Client: The target is a YCII-related domain-containing protein from Actinomycetota: MAKYVLLYQGGSVPQTPEEGKKVTDAWMAWFGAAGDAILDPGNAFGAESAEGADIPPSRVNGYTIVKADSSDQVEGLLKGHPHLSAGGRIEIHETVDM

The starting design is an 86-residue minibinder: DGGDDDEDEKNRSIAIFELSFYYFFLRIILRAGPDDPEKLIEYLTEMRKDLKEAVEKNFGDDPELKAKGERLLDLIQEQIEKYRAQ

Folding the sequences together gives this model.
């Protein structure tokens, strides 16, 4: 069992309040279906800033943390994920727990 | 009226995520949403209505969560009033 950080990038912006409610409802349904796999539902990100080297921005909009036995399980968990349905991208990062 | 156990903590985490979604949508719509003030006000009004329902349905009796929800409702209303003055 390992911890995976999901980083959300891109995705379409709802153009009507009806579309926005559908997106929100789909995310809440996904959290329900994912159940105990969710370690931290996460948050959307607000303002960003950076210190140090001038590296291109990550352009990450939010995160979720899940647990799974493998990256294949994570990919299965993400089938039908609302961010992917919105044309977005999800980066999957396995944490290194020694 | 006993307190619920770990279920309340799970519901709290989901409610916090839902709040962050509304903050994110508010930010995006103000930047990249409708240019027409009437259309923007209509969008924000429906968003505020939906958030108010979510606060009442999903936040239970948690005063800190309700305060966060009320603060966001107030921020949305503040934007509505700002664009009505234009």
């Amino acid at each position: 069992m390992a911890k995976y950080v999901l980083l959300y990038q891109g995705g379409s912006v709802p153009q009507t309040p009806e579309e926005g409610k559908k997106v929100t409802d789909a995310w809440m349904a996904w959290f329900g279906a994912a159940g105990d796999a969710i370690l931290d539902p996460g948050n959307a990100f607000g303002a960003e800033s950076a210190e140090g080297a001038d590296i291109p921005p990550s352009r990450v909009n939010g995160y979720t943390i899940v647990k799974a036995d493998s990256s294949d399980q994570v990919e299965g968990l993400l089938k039908g994920h609302p961010h992917l349905s919105a044309g977005g991208r999800i980066e999957i990062h396995e944490t290194v727990d020694m | 009226d006993g307190g619920d156990d770990d279920e309340d903590e799970k519901n709290r985490s989901i409610a916090i995520f839902e709040l962050s979604f509304y903050y994110f949508f508010l930010r995006i719509i103000l930047r990249a949403g409708p240019d027409d003030p009437e259309k923007l006000i209509e969008y924000l009004t429906e968003m505020r209505k939906d958030l108010k329902e979510a606060v009442e349905k999903n936040f239970g009796d948690d005063p800190e969560l309700k305060a966060k929800g009320e603060r966001l409702l107030d921020l949305i209303q503040e934007q509505i009033e700002k664009y009505r003055a234009q």

Where do they meet?

Consultant: The binder's first helix lays phenylalanines against the target's helical Val23, Trp27, Met28 and Phe31, and reaches its loops at Val13–Pro14 and Pro41–Ala44. The second helix meets target Gln15–Pro17. All structures and binding outcomes here are computer predictions, not measurements. Each variant carries binder mutations and is compared with the reference, the best design so far.

Client: What about serine 20 to lysine with tyrosine 43 to leucine?

Consultant: The pair is expected to enhance affinity and becomes the reference. Ser20 only brushed target Asn43, whereas Lys20 forms a salt bridge with target Asp40 and a hydrogen bond to Gly42's backbone. Leu43 loosens the tyrosine's packing on target Gln15–Pro17. The lysine looks the likelier contributor, though neither is isolated.

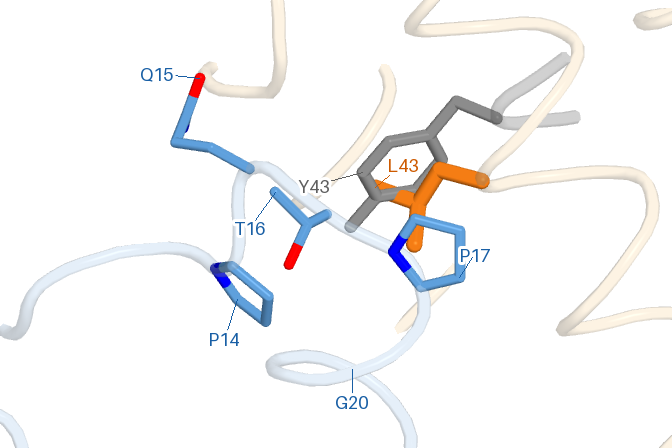
Tyrosine 43 to leucine beside target Pro14–Pro17 and Gly20, with the old side chain gray, the new orange and the target blue. In every panel, a dashed line is a polar contact in that particular model; the description keeps to bonds found in a majority of the models.

Client: Phenylalanine 21 to tyrosine, with glutamate 42 to aspartate?

Consultant: Predicted affinity holds level, so the reference stays. In the first helix, Tyr21 keeps the ring against target Trp27 and Met28 and adds hydrogen bonds to Thr24. The shorter Asp42 hardly reaches target Pro17, so gain and loss may cancel.

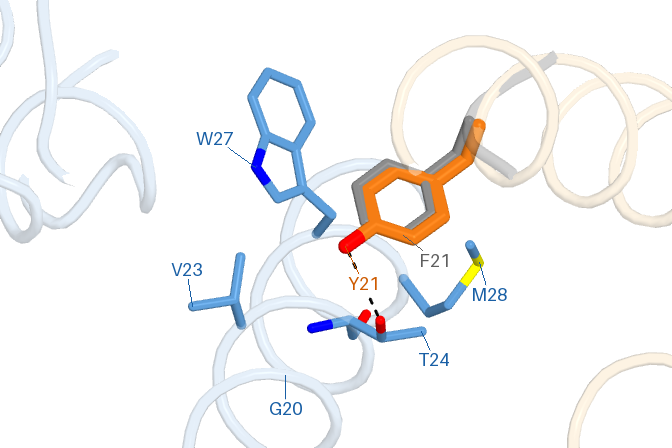
Phenylalanine 21 to tyrosine near target Thr24, Trp27 and Met28.

Client: Serine 13 to tyrosine and arginine 31 to histidine?

Consultant: These are expected to reduce affinity and are dropped. Ser13 grazed target Phe31, and Arg31 hydrogen-bonded to target Asn61; neither replacement holds a steady contact. Histidine may lack the reach, and binder Phe17 also loses target Trp27.

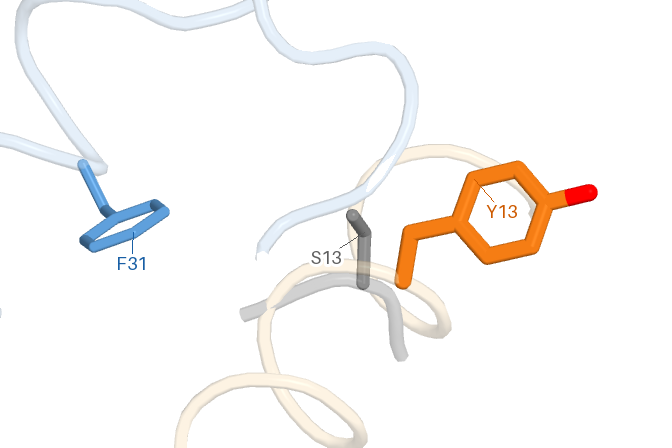
Serine 13 to tyrosine beside target Phe31.

Client: Lysine 20 to serine, with glycine 33 to glutamine?

Consultant: A sharp reduction in affinity is expected, with no reliable bound arrangement. Serine cannot span the lysine's distance to target Asp40. But the starting design had serine too, so crowding at binder loop position 33, near target Val13–Gln15, may also matter.

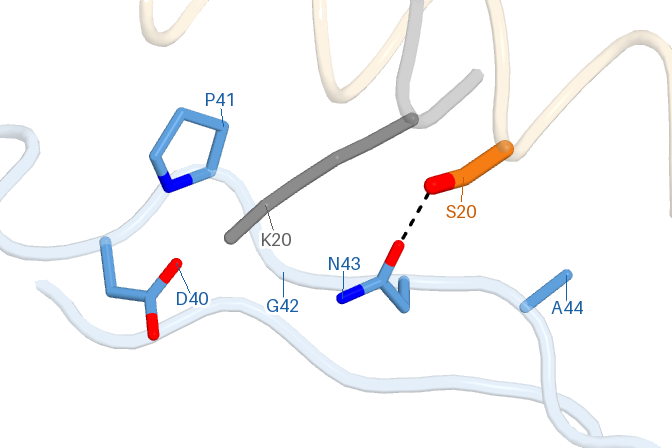
Lysine 20 to serine beside target Asp40–Ala44.

Client: Phenylalanine 17 to tyrosine and lysine 20 to arginine?

Consultant: Affinity is expected to stay similar, and neither is kept. Tyr17 trades target Trp27 and Met28 for Ile38, hydrogen-bonding to its backbone. Arg20 retains the salt bridge to target Asp40 but loses the bond to Gly42.

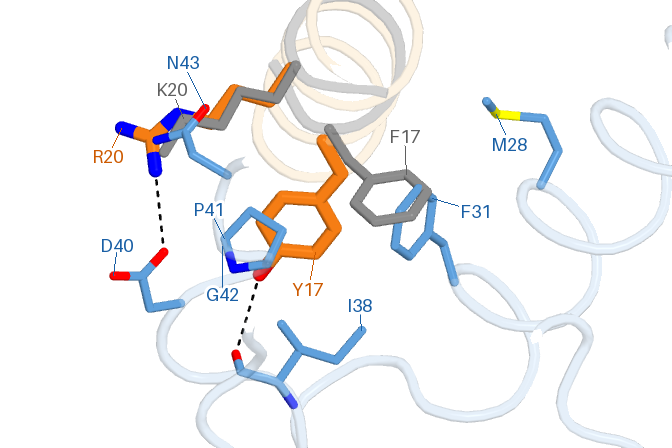
Phenylalanine 17 to tyrosine and lysine 20 to arginine near target Phe31, Ile38 and Asp40.

Client: Isoleucine 14 to methionine?

Consultant: This mutation is expected to enhance affinity and joins the reference. Both side chains rest on target Phe31, so the contacts don't explain the gain. Flexible, unbranched methionine may fit the ring better.

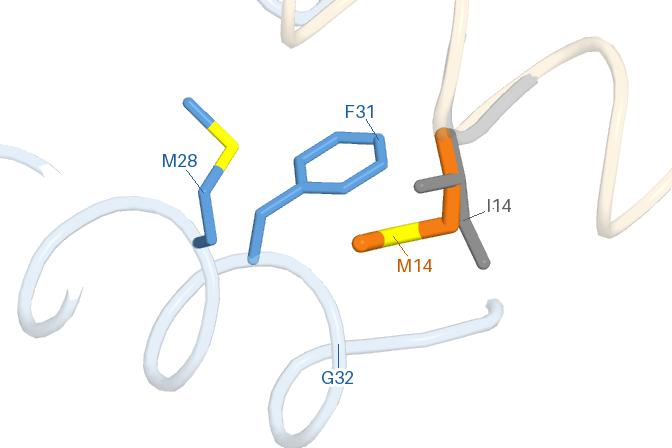
Isoleucine 14 to methionine beside target Phe31.

Client: Arginine 27 to leucine?

Consultant: No real change in affinity is predicted, so arginine stays. It only skims target Phe45–Ala47, and leucine likewise skims Ala44 and Phe45. The positive charge seems dispensable here.

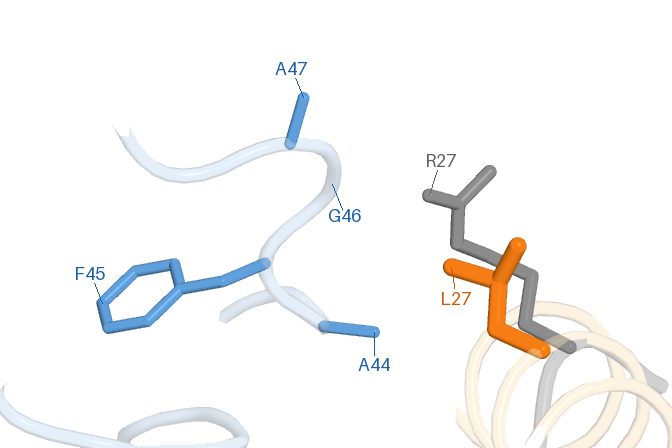
Arginine 27 to leucine beside target Ala44–Ala47.

Client: Glutamate 46 to phenylalanine?

Consultant: Expected affinity is about the same, and the reference stands. This second-helix position keeps its contact with target Pro17 and adds Lys21, but the extra packing apparently buys little.

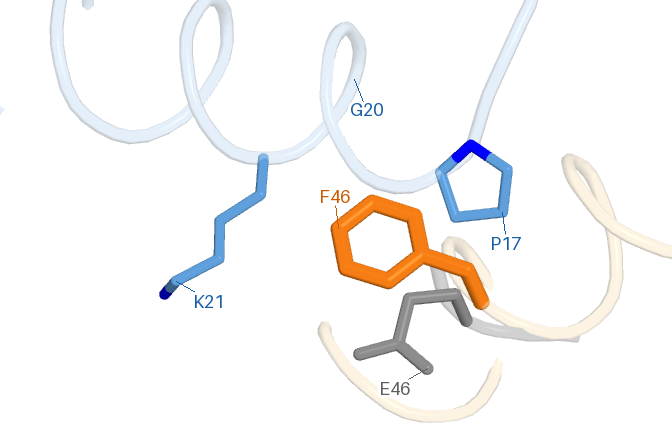
Glutamate 46 to phenylalanine near target Pro17 and Lys21.

Client: Glutamate 18 to threonine with phenylalanine 21 to tyrosine?

Consultant: Together they are expected to enhance affinity, and both carry forward. Thr18 lies against target Met28 as glutamate did, perhaps suiting that nonpolar neighbor better without a charge. Tyr21 keeps its ring on target Trp27 and Met28 and hydrogen-bonds to Thr24. It brought no gain alongside binder Asp42, so its share is uncertain.

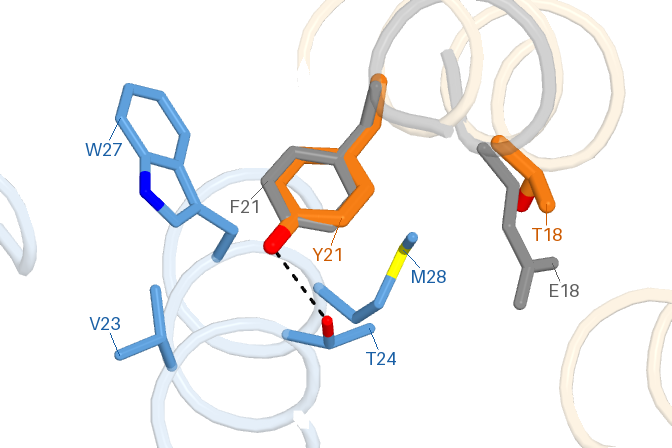
Glutamate 18 to threonine and phenylalanine 21 to tyrosine near target Thr24, Trp27 and Met28.

Client: Phenylalanine 24 to tyrosine and isoleucine 29 to leucine?

Consultant: Predicted affinity barely moves, and neither is adopted. Position 24 eases away from target Ala44 and Asn61, and position 29 from Pro14. Contacts gained elsewhere, including binder Tyr21 on target Phe31, may compensate.

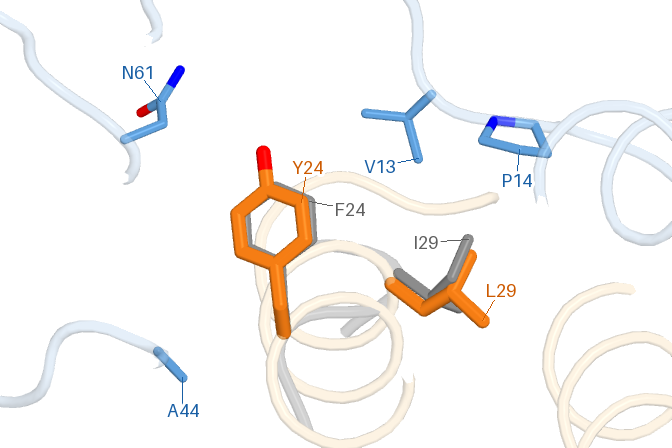
Phenylalanine 24 to tyrosine and isoleucine 29 to leucine near target Pro14, Ala44 and Asn61.

Client: Glutamate 42 to lysine, with aspartate 50 to glutamate?

Consultant: The pair is expected to leave affinity essentially unchanged and is set aside. Lys42 loosens contact with target Pro17, while the longer Glu50 reaches target Lys21, though without a salt bridge.

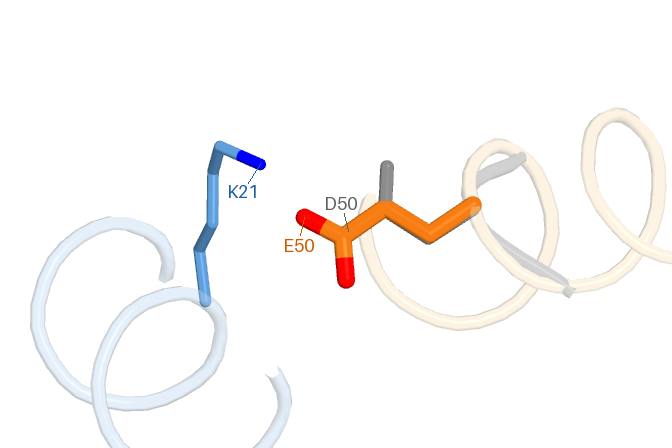
Aspartate 50 to glutamate beside target Lys21.

Client: Tyrosine 21 to proline and phenylalanine 25 to lysine?

Consultant: These are expected to reduce affinity greatly, leaving no convincing complex. The binder gives up one ring on target Thr24, Trp27 and Met28 and another on Pro14 and Gly20. Proline probably also disrupts the helix.

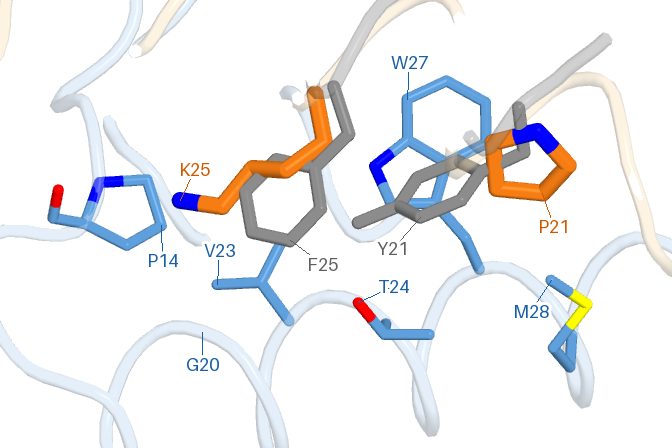
Tyrosine 21 to proline and phenylalanine 25 to lysine, laid onto the earlier design's pose near target Pro14 and Trp27.

Client: Isoleucine 28 to leucine with proline 34 to histidine?

Consultant: Expected affinity falls steeply, and no dependable pose emerges. Ile28 sat against target Val13, and Pro34 against Gln15. Leucine is a mild substitution, so I suspect the loss of proline's rigidity in the binder's loop.

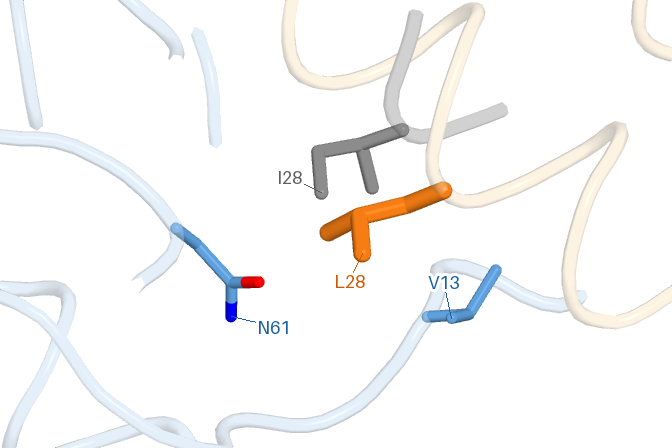
Isoleucine 28 to leucine near target Val13 and Asn61.

Client: Proline 34 to leucine and glutamate 46 to phenylalanine?

Consultant: This variant is expected to reduce affinity severely. Leu34 loses target Gln15, the binder shifts, and its Met14 leaves target Phe31. Phe46 still meets target Pro17 and was neutral alone earlier, which points to the proline's removal.

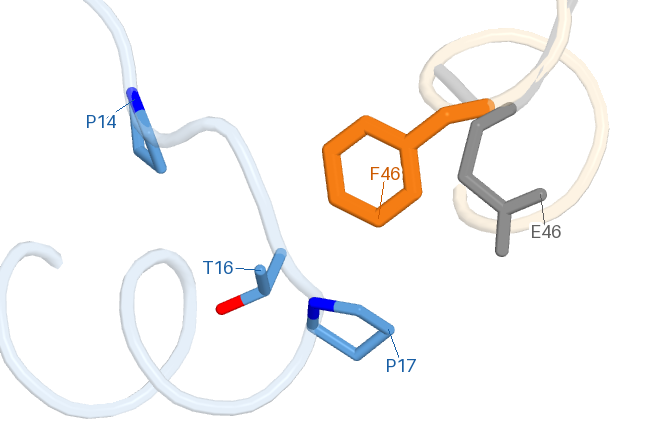
Glutamate 46 to phenylalanine near target Pro17, with the old binder laid onto the new pose.

Client: Tyrosine 21 to glutamate and arginine 27 to glutamate?

Consultant: A large drop in affinity is expected, with no trustworthy placement. Glu21 swaps a ring for a charge beside target Trp27 and Met28, a likely penalty. Arg27 only skimmed target Ala44–Ala47 and tolerated leucine, though a negative charge there could also hurt.

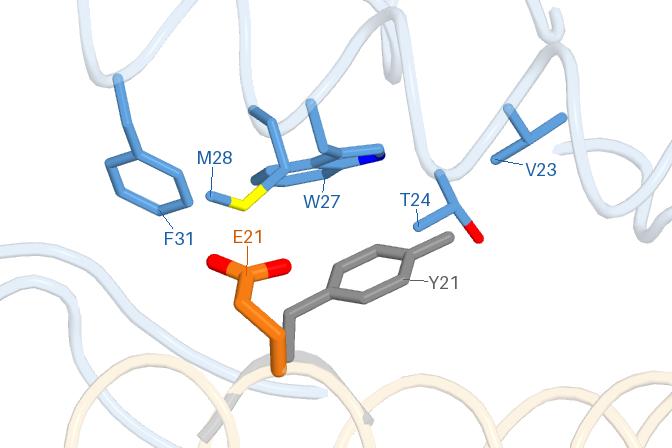
Tyrosine 21 to glutamate near target Thr24, Trp27 and Met28.

Client: Phenylalanine 24 to methionine with isoleucine 28 to asparagine?

Consultant: The pair is expected to enhance affinity and becomes the reference. Met24 touches target Ala44 and Asn61 more lightly than the ring did, while Asn28 keeps isoleucine's contact with target Val13. The contacts offer no clear explanation.

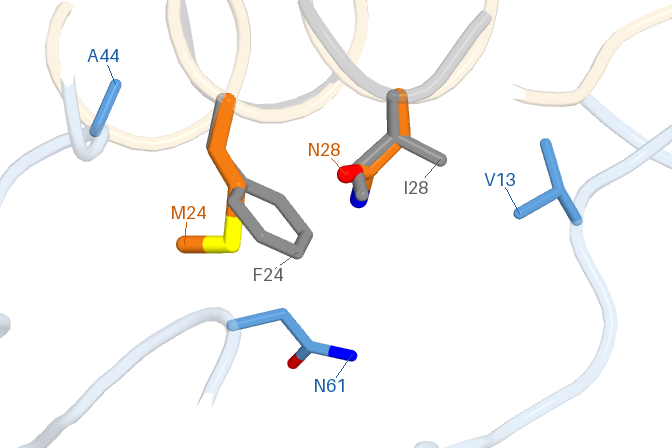
Phenylalanine 24 to methionine and isoleucine 28 to asparagine near target Val13, Ala44 and Asn61.

Client: Phenylalanine 17 to leucine and lysine 20 to arginine?

Consultant: They are expected to reduce affinity markedly. Leu17 keeps target Phe31 and Pro41 but loses Trp27 and Met28. Arg20 makes a salt bridge to target Asp40 in place of the lysine's current hydrogen bonds to Gly42 and Asn43. Arginine was tolerated alongside binder Tyr17, so losing the aromatic ring is the likelier cause.

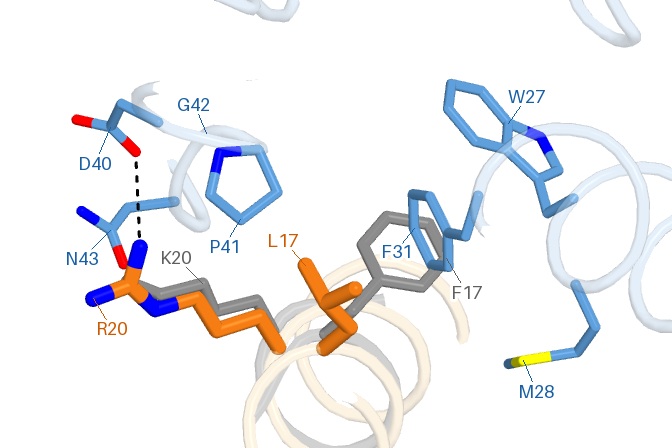
Phenylalanine 17 to leucine and lysine 20 to arginine near target Trp27, Phe31 and Asp40.

Client: Which design comes out best?

Consultant: The one carrying Met14, Thr18, Lys20, Tyr21, Met24, Asn28 and Leu43, with a confidently modelled interface and far higher expected affinity than the start: DGGDDDEDEKNRSMAIFTLKYYYMFLRNILRAGPDDPEKLIELLTEMRKDLKEAVEKNFGDDPELKAKGERLLDLIQEQIEKYRAQ

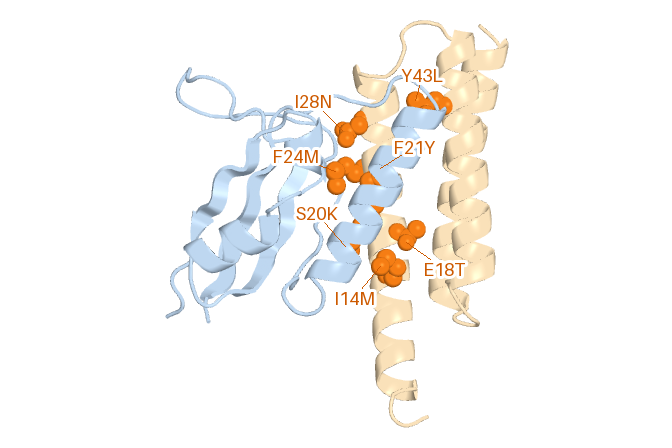
The final complex, target pale blue and binder pale orange, with side chains that differ from the start as orange spheres.

Client: What does this target want from a binder?

Consultant: The predictions favor aromatic rings at binder positions 17 and 21 against target Trp27, Met28 and Phe31, with Tyr21 also hydrogen-bonding to target Thr24. They favor methionine at 14 on target Phe31, a long, positive side chain at 20 for the target's Asp40–Asn43 loop, and binder Phe25 and Pro34 against target Pro14 and Gln15. Binder positions 24, 42, 46 and 50 look more forgiving. Although these warnings come from paired mutations, avoid replacing binder Pro34, losing the ring at 17, or putting proline or negative charge at 21.